Sequence variants of a nanobody against the archaeal protein Alba

The target is the archaeal DNA/RNA-binding protein Alba.

Target sequence: MTKETTENKTSKKSKTNENTIYVGNKPSMSYVLAVVTQFQSTGSDEVVIKARGRSISRAVDTAEIVRNRFIKDAEIKDIKIGTESITNEEGRSSNVSSIEIYLLIKKKSK

Starting nanobody sequence: EVQLLESGGGEVQPGGSLRLSCAASGFTIDYYFESWYRQAPGKQREWVSTILPSGRILYAESVKGRFTISRDNAKNTLYLQMSSLRAEDTAVYYCAKDLDHGGVTSESEWDQIYWGQGTLVTVKP

Predicted structure:
């Protein structure tokens, strides 16, 4: 029984699920299309692109393709890098690099 | 079972035309990006065109004005009309269906894209 489907409010989970695209192993264009759709469907002016490890390069590619080819008035507002600790089922942890890329659509003056 | 089946490839002279088809089966009603990609020998697979769930159509710059993507919902078939073909268009063409939330990999099983087996287009030099 999920009451969340009746309350699609952005105030509760907006920064964890609704404006975030996690980049994995699909072609970069798959993630580009997801970013474009996210801007379109929500009307939001900000999308966050997240990735870890080997997917970081693809996240950067995604942001650049969006900004240069699809939404030319988008800007990179901020980029955060870090280290995340991931624990496997056996309790062993490993460190992976991470990135968060904040894309912002400027209001077009013309 | 989910299946995508491309057809319509073949040999054509420069400047010629071909129409590719991609028949889909086994998909439930979900929001999908419906796309064409292509892969030339020795190159990475590259994006060609997509219909977004909203109906918006996007093209790679290299094919804009020459290729037209379309969909017949009654037949559940995606099309790519190719015209003014050039030697550099020679490739295996793949259709793909990609979930609307195709960017979410660390939090769900939505990181899945379905591919057809491809159809070869050869534009003679």
């Amino acid at each position: 029984m999920t009451k969340e489907t009746t309350e699609n409010k952005t105030s509760k989970k907006s920064k964890t699920n609704e404006n975030t695209i996690y980049v994995g192993n699909k072609p970069s264009m798959s993630y580009v299309l997801a970013v474009v759709t996210q801007f379109q469907s929500t009307g939001s002016d900000e999308v966050v692109i997240k990735a870890r490890g080997r997917s970081i390069s693809r996240a950067v590619d995604t942001a650049e393709i969006v900004r240069n080819r699809f939404i030319k008035d988008a800007e990179i507002k901020d980029i955060k890098i870090g280290t995340e600790s991931i624990t496997n089922e056996e309790g062993r942890s490993s460190n992976v690099s991470s990135i968060e890329i904040y894309l912002l659509i400027k209001k077009k003056s013309k | 079972e989910v299946q995508l089946l491309e057809s319509g490839g073949g040999e054509v002279q420069p400047g010629g035309s071909l129409r590719l088809s991609c028949a889909a089966s086994g998909f439930t009603i979900d929001y999908y990006f419906e796309s064409w990609y292509r892969q030339a020998p020795g190159k990475q697979r590259e994006w060609v065109s997509t219909i977004l769930p909203s109906g918006r159509i996007l093209y790679a710059e290299s094919v804009k004005g020459r290729f037209t993507i379309s969909r017949d919902n009654a037949k559940n078939t995606l099309y790519l009309q190719m015209s003014s073909l050039r030697a550099e268009d020679t490739a295996v063409y793949y259709c793909a269906k990609d979930l609307d939330h195709g960017g979410v990999t660390s939090e769900s099983e939505w990181d899945q894209i379905y591919w057809g087996q491809g159809t070869l287009v050869t534009v003679k030099p």

All structures and binding outcomes described here are computed predictions, and none has been measured experimentally.

1. Mutating the binder's arginine 56 to tryptophan and serine 106 to aspartate leaves predicted binding essentially unchanged from the starting design. In CDR2, Arg56 lies against target Gln40, which the tryptophan only grazes in a shifted pose. In CDR3, Ser106 has no stable partner, and the aspartate just reaches target Tyr22. Neither new side chain makes a substantial contact, and the starting design remains the template, the best design so far, on which each variant is built and against which it is judged.

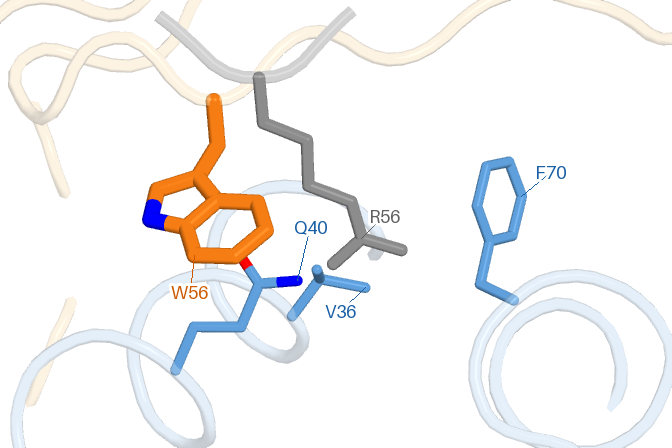
Binder arginine 56 to tryptophan, with the old side chain in gray, the new one in orange, and target Val36, Gln40 and Phe70 in blue. Throughout, dashed lines are the polar contacts of just the one model drawn; the text follows the consensus of the predictions, so the two can differ.

2. The variant combining serine 106 to leucine with glutamine 112 to aspartate, both in CDR3, is a poorer predicted binder. In the template, Ser106 makes no lasting contact, while Gln112 forms a backbone hydrogen bond with target Lys26. Aspartate could in principle keep such a bond, so any effect on it is probably indirect. The variant cannot be placed reliably on the target, leaving the cause unresolved.

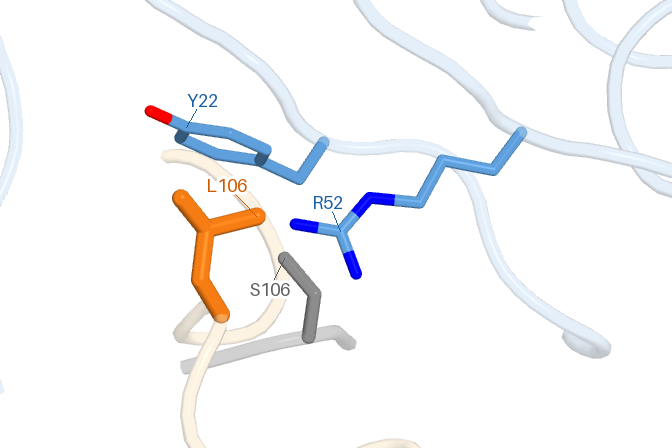
Binder serine 106 to leucine, shown with target Tyr22 and Arg52.

3. Changing glutamate 107 to glutamine is computed to be neutral. The mutation removes a negative charge from CDR3 while preserving side-chain size. Although the pose moves, neither residue engages the target consistently, which suggests that this charge matters little. The template keeps Glu107.

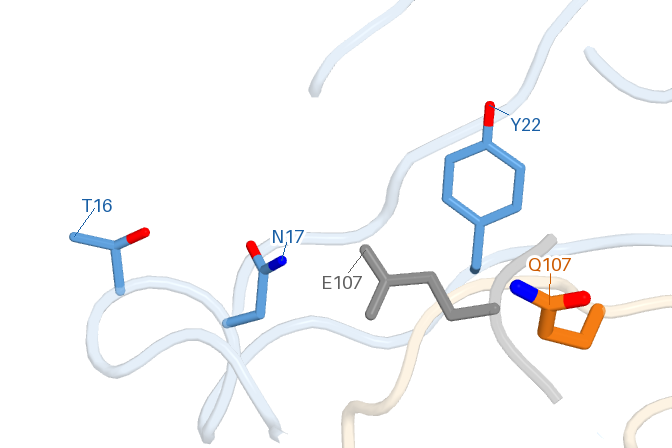
Binder glutamate 107 to glutamine, shown with target Thr16, Asn17 and Tyr22.

4. Together, aspartate 98 to tyrosine and aspartate 111 to alanine are expected to reduce affinity sharply. In the template's CDR3, Asp98 forms a salt bridge with target Lys26 and a hydrogen bond to target Ser30, while Asp111 rests against the same lysine and hydrogen-bonds to target Tyr31. No dependable model of the new complex emerges. Removing both carboxylates from around a positive residue is a plausible cause, although their separate effects are unknown.

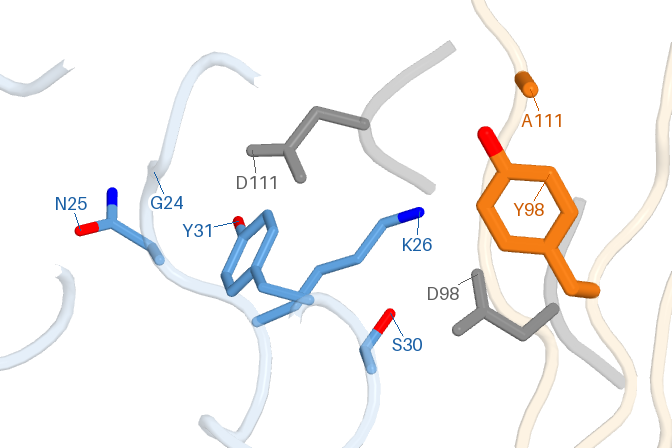
Binder aspartate 98 to tyrosine and aspartate 111 to alanine, overlaid on the template pose with target Lys26, Ser30 and Tyr31.

5. With phenylalanine 33 to alanine and glycine 103 to tyrosine, predicted binding is reduced. The binder's Phe33, in CDR1, covers Leu33, Ala34 and Thr37 on a target helix, and Gly103, in CDR3, makes a hydrogen bond between its backbone and that of target Tyr22. Alanine would leave much of the helical patch uncovered, whereas tyrosine might restrict the loop. Either could contribute, and the variant's placement is too uncertain to distinguish them.

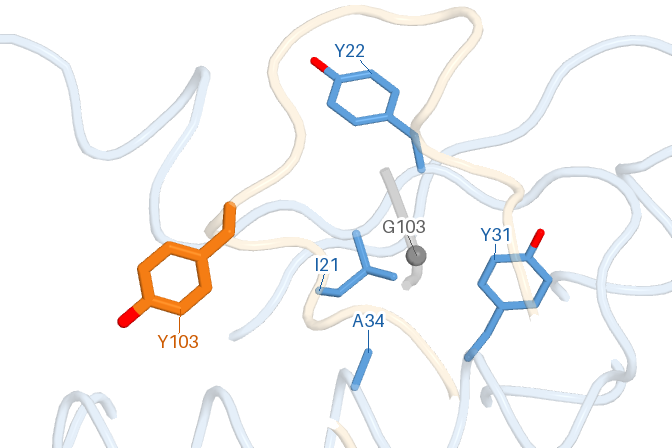
Binder glycine 103 to tyrosine, overlaid on the template pose with target Ile21, Tyr22, Tyr31 and Ala34.

6. A variant carrying glycine 103 to alanine and aspartate 111 to glycine is expected to bind about as well as the template. Ala103 trades the backbone bond to target Tyr22 for faint contacts with target Ser14 and Thr20, and Gly111 loses the bond to target Tyr31 and only brushes Lys26. As the pose shifts, binder Gln112 loses its bond to that lysine, but binder Trp110 settles against target Tyr22. This gain may offset the losses. Neither mutation is retained.

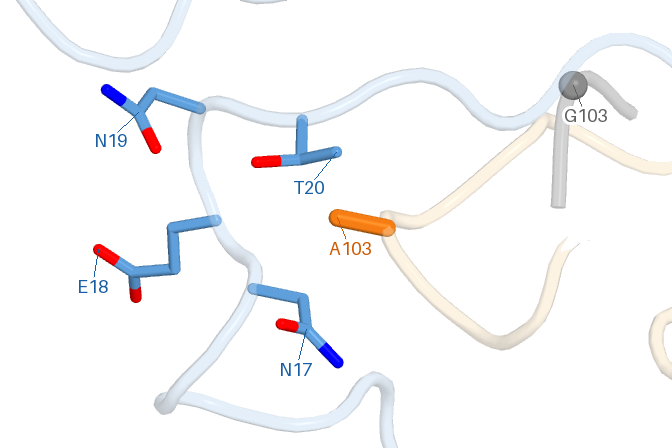
Binder glycine 103 to alanine with target Asn17, Glu18, Asn19 and Thr20, the template superimposed on the variant's pose.

7. The single mutation glycine 102 to leucine gives a better predicted binder. In CDR3, Gly102 makes marginal contact with target Lys26 and Tyr31; in the shifted pose, leucine instead approaches Thr37, Gln38 and Ser41 on the target helix. These contacts are also light, and the backbone bond from binder Gln112 to target Lys26 disappears, so the contacts alone do not explain the gain. Replacing a flexible glycine may favor a useful loop conformation. This variant becomes the template.

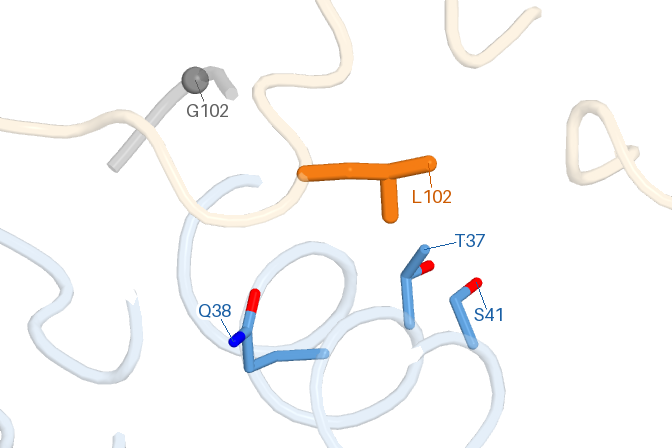
Binder glycine 102 to leucine with target Thr37, Gln38 and Ser41, the earlier binder superimposed on the variant's pose.

8. Pairing phenylalanine 33 to leucine with isoleucine 113 to tyrosine is computed to be strongly unfavorable. The template's Phe33 sits on target Leu33, Ala34 and Thr37, and its Ile113, in CDR3, fits against target Lys26 and Pro27. The variant has no well-defined binding mode. Leucine offers less surface than the aromatic ring and tyrosine needs more room than isoleucine, so the fit could suffer at either site.

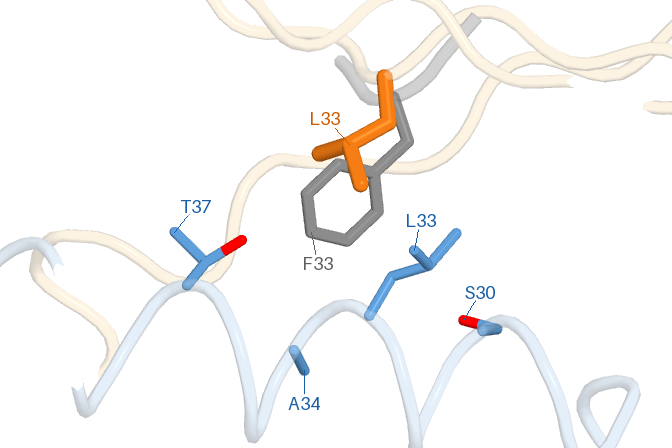
Binder phenylalanine 33 to leucine, shown with target Ser30, Leu33, Ala34 and Thr37.

9. Predicted binding is unchanged by serine 106 to aspartate alone. The serine's slight contact with target Tyr22 is lost, as is the contact of binder Ile113 with target Pro27, and the aspartate finds no regular partner. As in variant 1, a negative charge seems tolerated at this peripheral position without being useful. Ser106 stays.

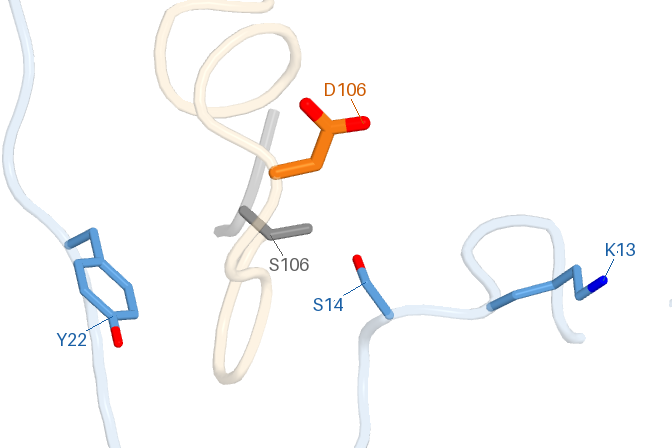
Binder serine 106 to aspartate, shown with target Lys13, Ser14 and Tyr22.

10. The variant with aspartate 98 to asparagine and glutamate 109 to glutamine is expected to be a weaker binder. Each mutation converts a CDR3 acid to its neutral amide. Asn98 still lies against target Lys26 but forms neither the salt bridge nor the hydrogen bond to target Ser30, whereas residue 109 has no stable contact in either form. Position 98 is therefore the likelier source of the loss, though it is not tested alone.

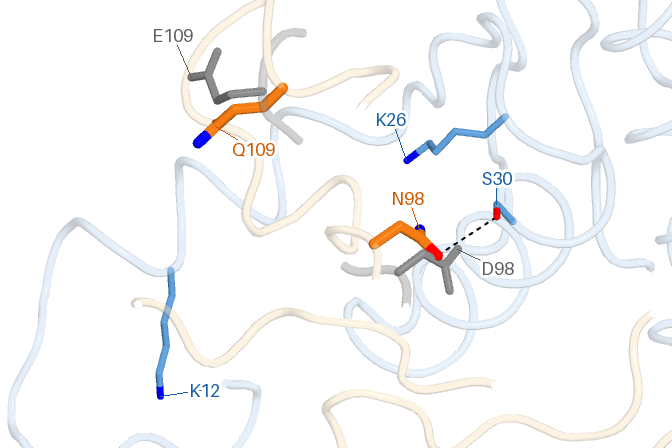
Binder aspartate 98 to asparagine and glutamate 109 to glutamine, shown with target Lys12, Lys26 and Ser30.

11. Introducing arginine 56 to tryptophan with aspartate 100 to leucine has no appreciable effect on predicted binding. Trp56 keeps the contact with target Gln40 and adds Val36, and Leu100, in CDR3, presses against target Thr37, which the aspartate only skims. Binder Leu99 also gains a backbone hydrogen bond to target Lys26, and binder Leu102 closes on target Gln38. The model does not reveal why these added contacts bring no benefit, and the template stands.

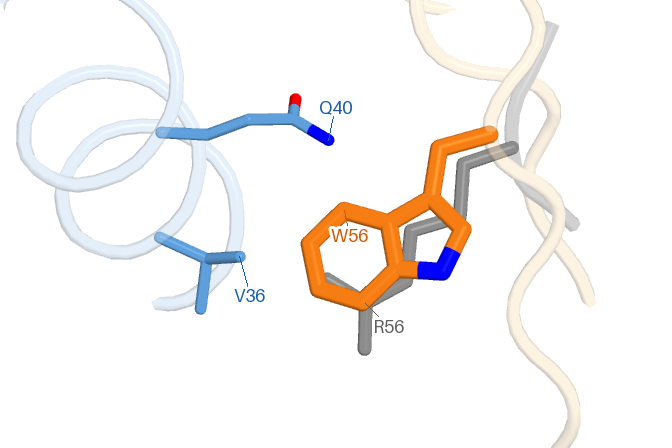
Binder arginine 56 to tryptophan, shown with target Val36 and Gln40.

12. Mutating histidine 101 to tryptophan and aspartate 111 to histidine yields a much poorer predicted binder. In the template's CDR3, His101 lightly contacts target Ile21 and Ala34. Asp111 lies against target Lys26 and Tyr31, hydrogen-bonding to that tyrosine and to the backbone of target Asn25. Both replacements are larger, and one removes a negative charge near the lysine. Crowding or lost polar contacts could be responsible, but no trustworthy pose is available to check.

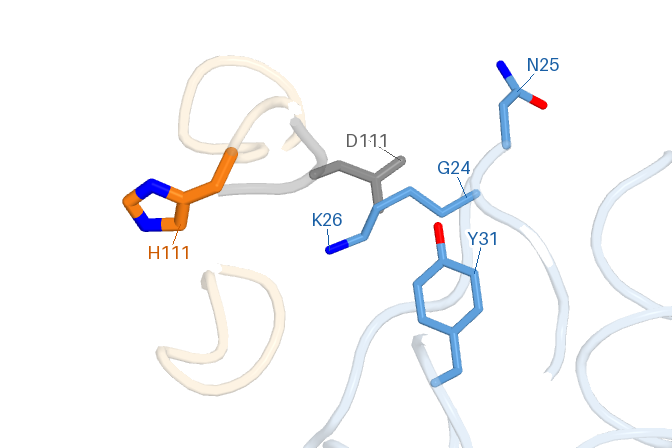
Binder aspartate 111 to histidine, overlaid on the template pose with target Gly24, Asn25, Lys26 and Tyr31.

13. On its own, isoleucine 113 to tryptophan is expected to reduce affinity greatly. Ile113 fits against the target loop at Lys26 and Pro27, and with tryptophan the complex can no longer be modelled with confidence. The likely reason is that the large, rigid indole does not fit beside this loop. By extension, Tyr113 may have contributed to the loss in variant 8.

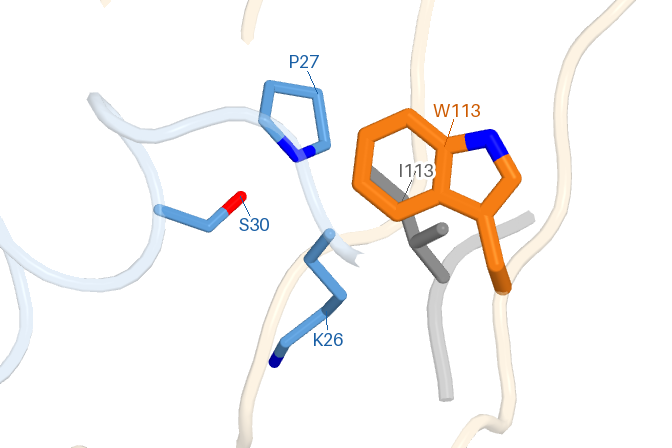
Binder isoleucine 113 to tryptophan, overlaid on the template pose with target Lys26, Pro27 and Ser30.

14. When aspartate 98 to glutamate is combined with glycine 103 to tyrosine, predicted binding is improved. Glu98 preserves the salt bridge to target Lys26 and the hydrogen bond to target Ser30, and its longer chain also rests against that serine. In the adjusted pose, binder Trp110 gains a hydrogen bond to the backbone of target Tyr22, while binder Ile113 leaves target Pro27. Residue 103 has no persistent contact in either the template or the variant, which points toward the glutamate, although tyrosine could act through loop shape. Its acceptance here also hints that Ala33 was the liability in variant 5. Both mutations enter the template.

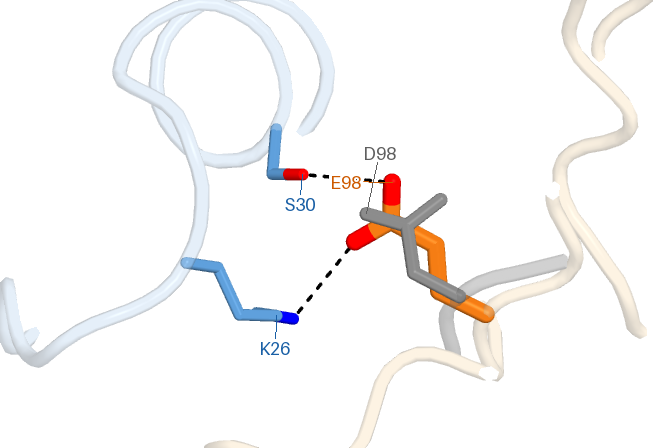
Binder aspartate 98 to glutamate, shown with target Lys26 and Ser30.

15. The mutation histidine 101 to glutamine is computed to be unfavorable. In the current template, His101 nestles among target Ile21, Ala34, Thr37 and Gln38, with a hydrogen bond to the last. Glutamine gives up the helix, lying against target Ile21 and Tyr22 and bonding to the Tyr22 backbone. Binder Trp110 loses its own bond to that backbone and its contact with Ile21, although binder Asp111 gains contact with target Asn25 as the pose moves. The histidine ring appears better suited than a flexible amide to bridging strand and helix.

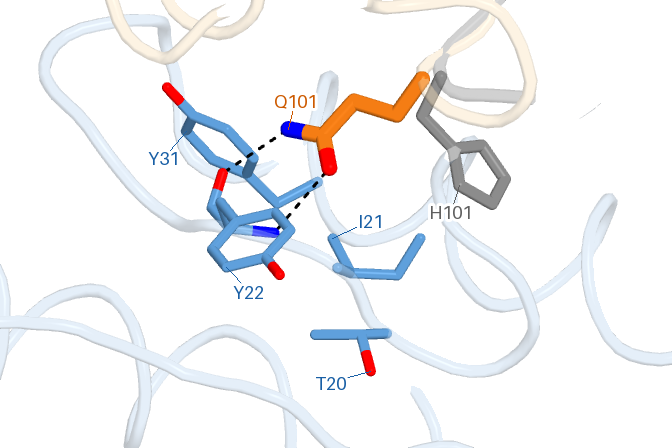
Binder histidine 101 to glutamine with target Thr20, Ile21, Tyr22 and Tyr31, the template superimposed on the variant's pose.

16. With leucine 102 to aspartate and tryptophan 110 to aspartate, the nanobody is expected to be a far weaker binder. Trp110 covers target Ile21 and Tyr22, bonds to the Tyr22 backbone and makes a backbone hydrogen bond with target Lys26; Asp110 keeps none of these interactions. The binder adopts a different pose, in which residue 102 leaves target Thr37, Gln38 and Ser41, bonds to target Ser28 and lies near the like-charged target Asp61. Lost aromatic packing and charge repulsion may both contribute.

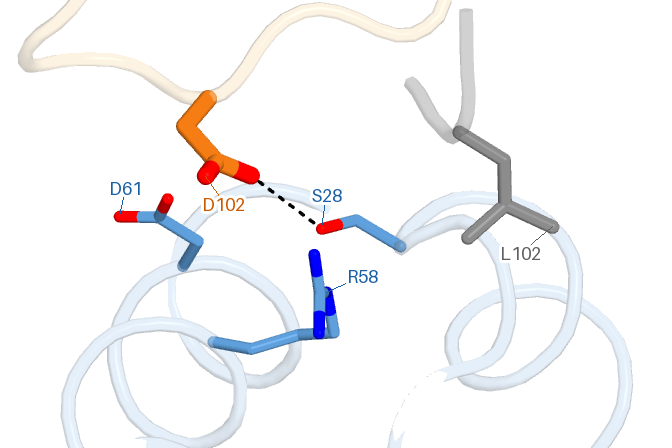
Binder leucine 102 to aspartate with target Ser28, Arg58 and Asp61, the template superimposed on the variant's pose.

17. Combining arginine 56 to isoleucine with aspartate 111 to proline greatly reduces predicted binding. Ile56 scarcely reaches the arginine's partner, target Gln40. Pro111 grazes target Lys26 but lacks the aspartate's contact with target Gly24 and its hydrogen bonds to Asn25 and Tyr31. In the shifted pose, binder Glu98 no longer packs against target Ser30, and binder Trp110 loses its contact with target Ile21 and its bond to Tyr22. Since glycine at 111 is tolerated in variant 6, proline's backbone constraint may matter more than the missing carboxylate, though Ile56 cannot be excluded.

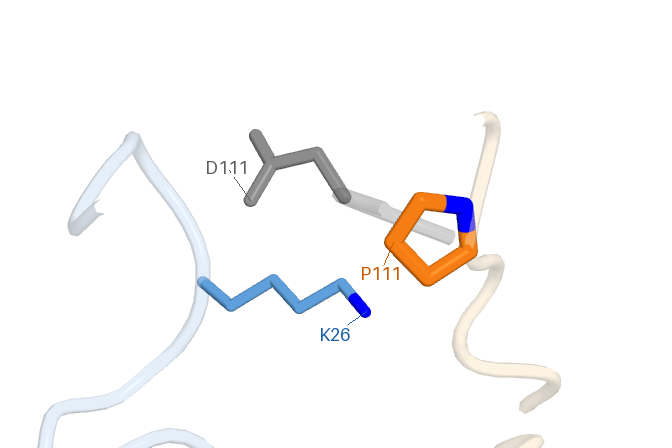
Binder aspartate 111 to proline with target Lys26, the template superimposed on the variant's pose.

18. The variant bearing leucine 58 to asparagine and isoleucine 113 to tyrosine is a far poorer predicted binder. In the template, Leu58 of CDR2 lightly touches target Leu33 and Phe70, and Ile113 lies against target Lys26. The variant's position on the target is uncertain. Asparagine may suit its nonpolar neighbors poorly, but the result also agrees with variants 8 and 13, where an aromatic residue at 113 accompanies a large loss.

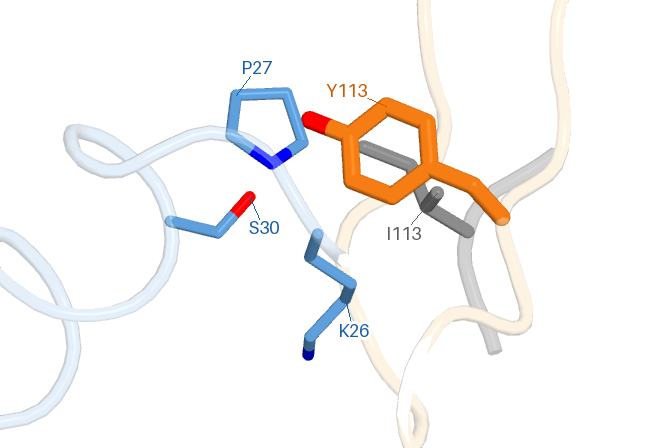
Binder isoleucine 113 to tyrosine, overlaid on the template pose with target Lys26, Pro27 and Ser30.

The best design overall is variant 14, which differs from the start by aspartate 98 to glutamate, glycine 102 to leucine and glycine 103 to tyrosine. It is a far better predicted binder than the starting design, and its interface is modelled with moderate confidence.

Final nanobody sequence: EVQLLESGGGEVQPGGSLRLSCAASGFTIDYYFESWYRQAPGKQREWVSTILPSGRILYAESVKGRFTISRDNAKNTLYLQMSSLRAEDTAVYYCAKELDHLYVTSESEWDQIYWGQGTLVTVKP

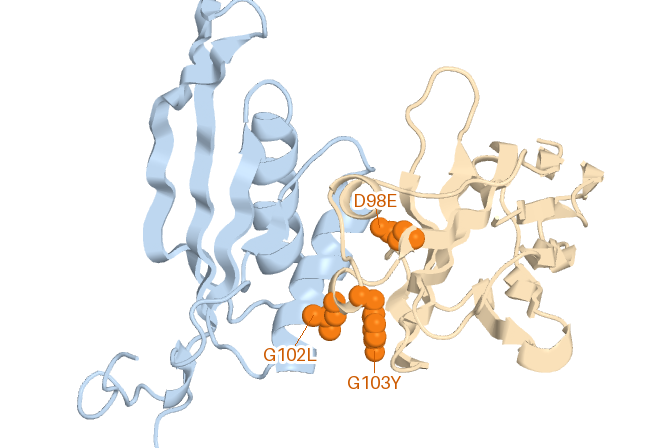
The whole final complex, with the target in pale blue, the binder in pale orange and the side chains that differ from the start as orange spheres.

The predictions favor a binder whose CDR3 surrounds the target loop at Lys26 and reaches the neighboring strand and helix. Binder position 98 is best filled by an acid that engages target Lys26 and Ser30, with glutamate in the best design. Histidine at 101 links target Ile21 to the helix, and tryptophan at 110 covers target Ile21 and Tyr22. Aspartate at 111 supplies hydrogen bonds to target Asn25 and Tyr31, although glycine is tolerated in one background. Leucine is preferred to glycine at 102, and the aliphatic isoleucine suits 113. Outside CDR3, the modelled interface relies largely on aromatic side chains: binder Phe33 on target Leu33, Ala34 and Thr37, framework Trp47 on target Met29 and Phe70, and framework Tyr37 and Trp115 on target Pro27.

The clearest binder substitutions to avoid are a bulky aromatic at 113 and glutamine at 101. Paired mutations argue, less directly, against removing the charge at 98, shrinking Phe33, placing aspartates at 102 and 110, or putting proline or histidine at 111. The predictions show little to gain from tryptophan at 56, leucine at 100, aspartate at 106 or glutamine at 107, even where such changes add contacts.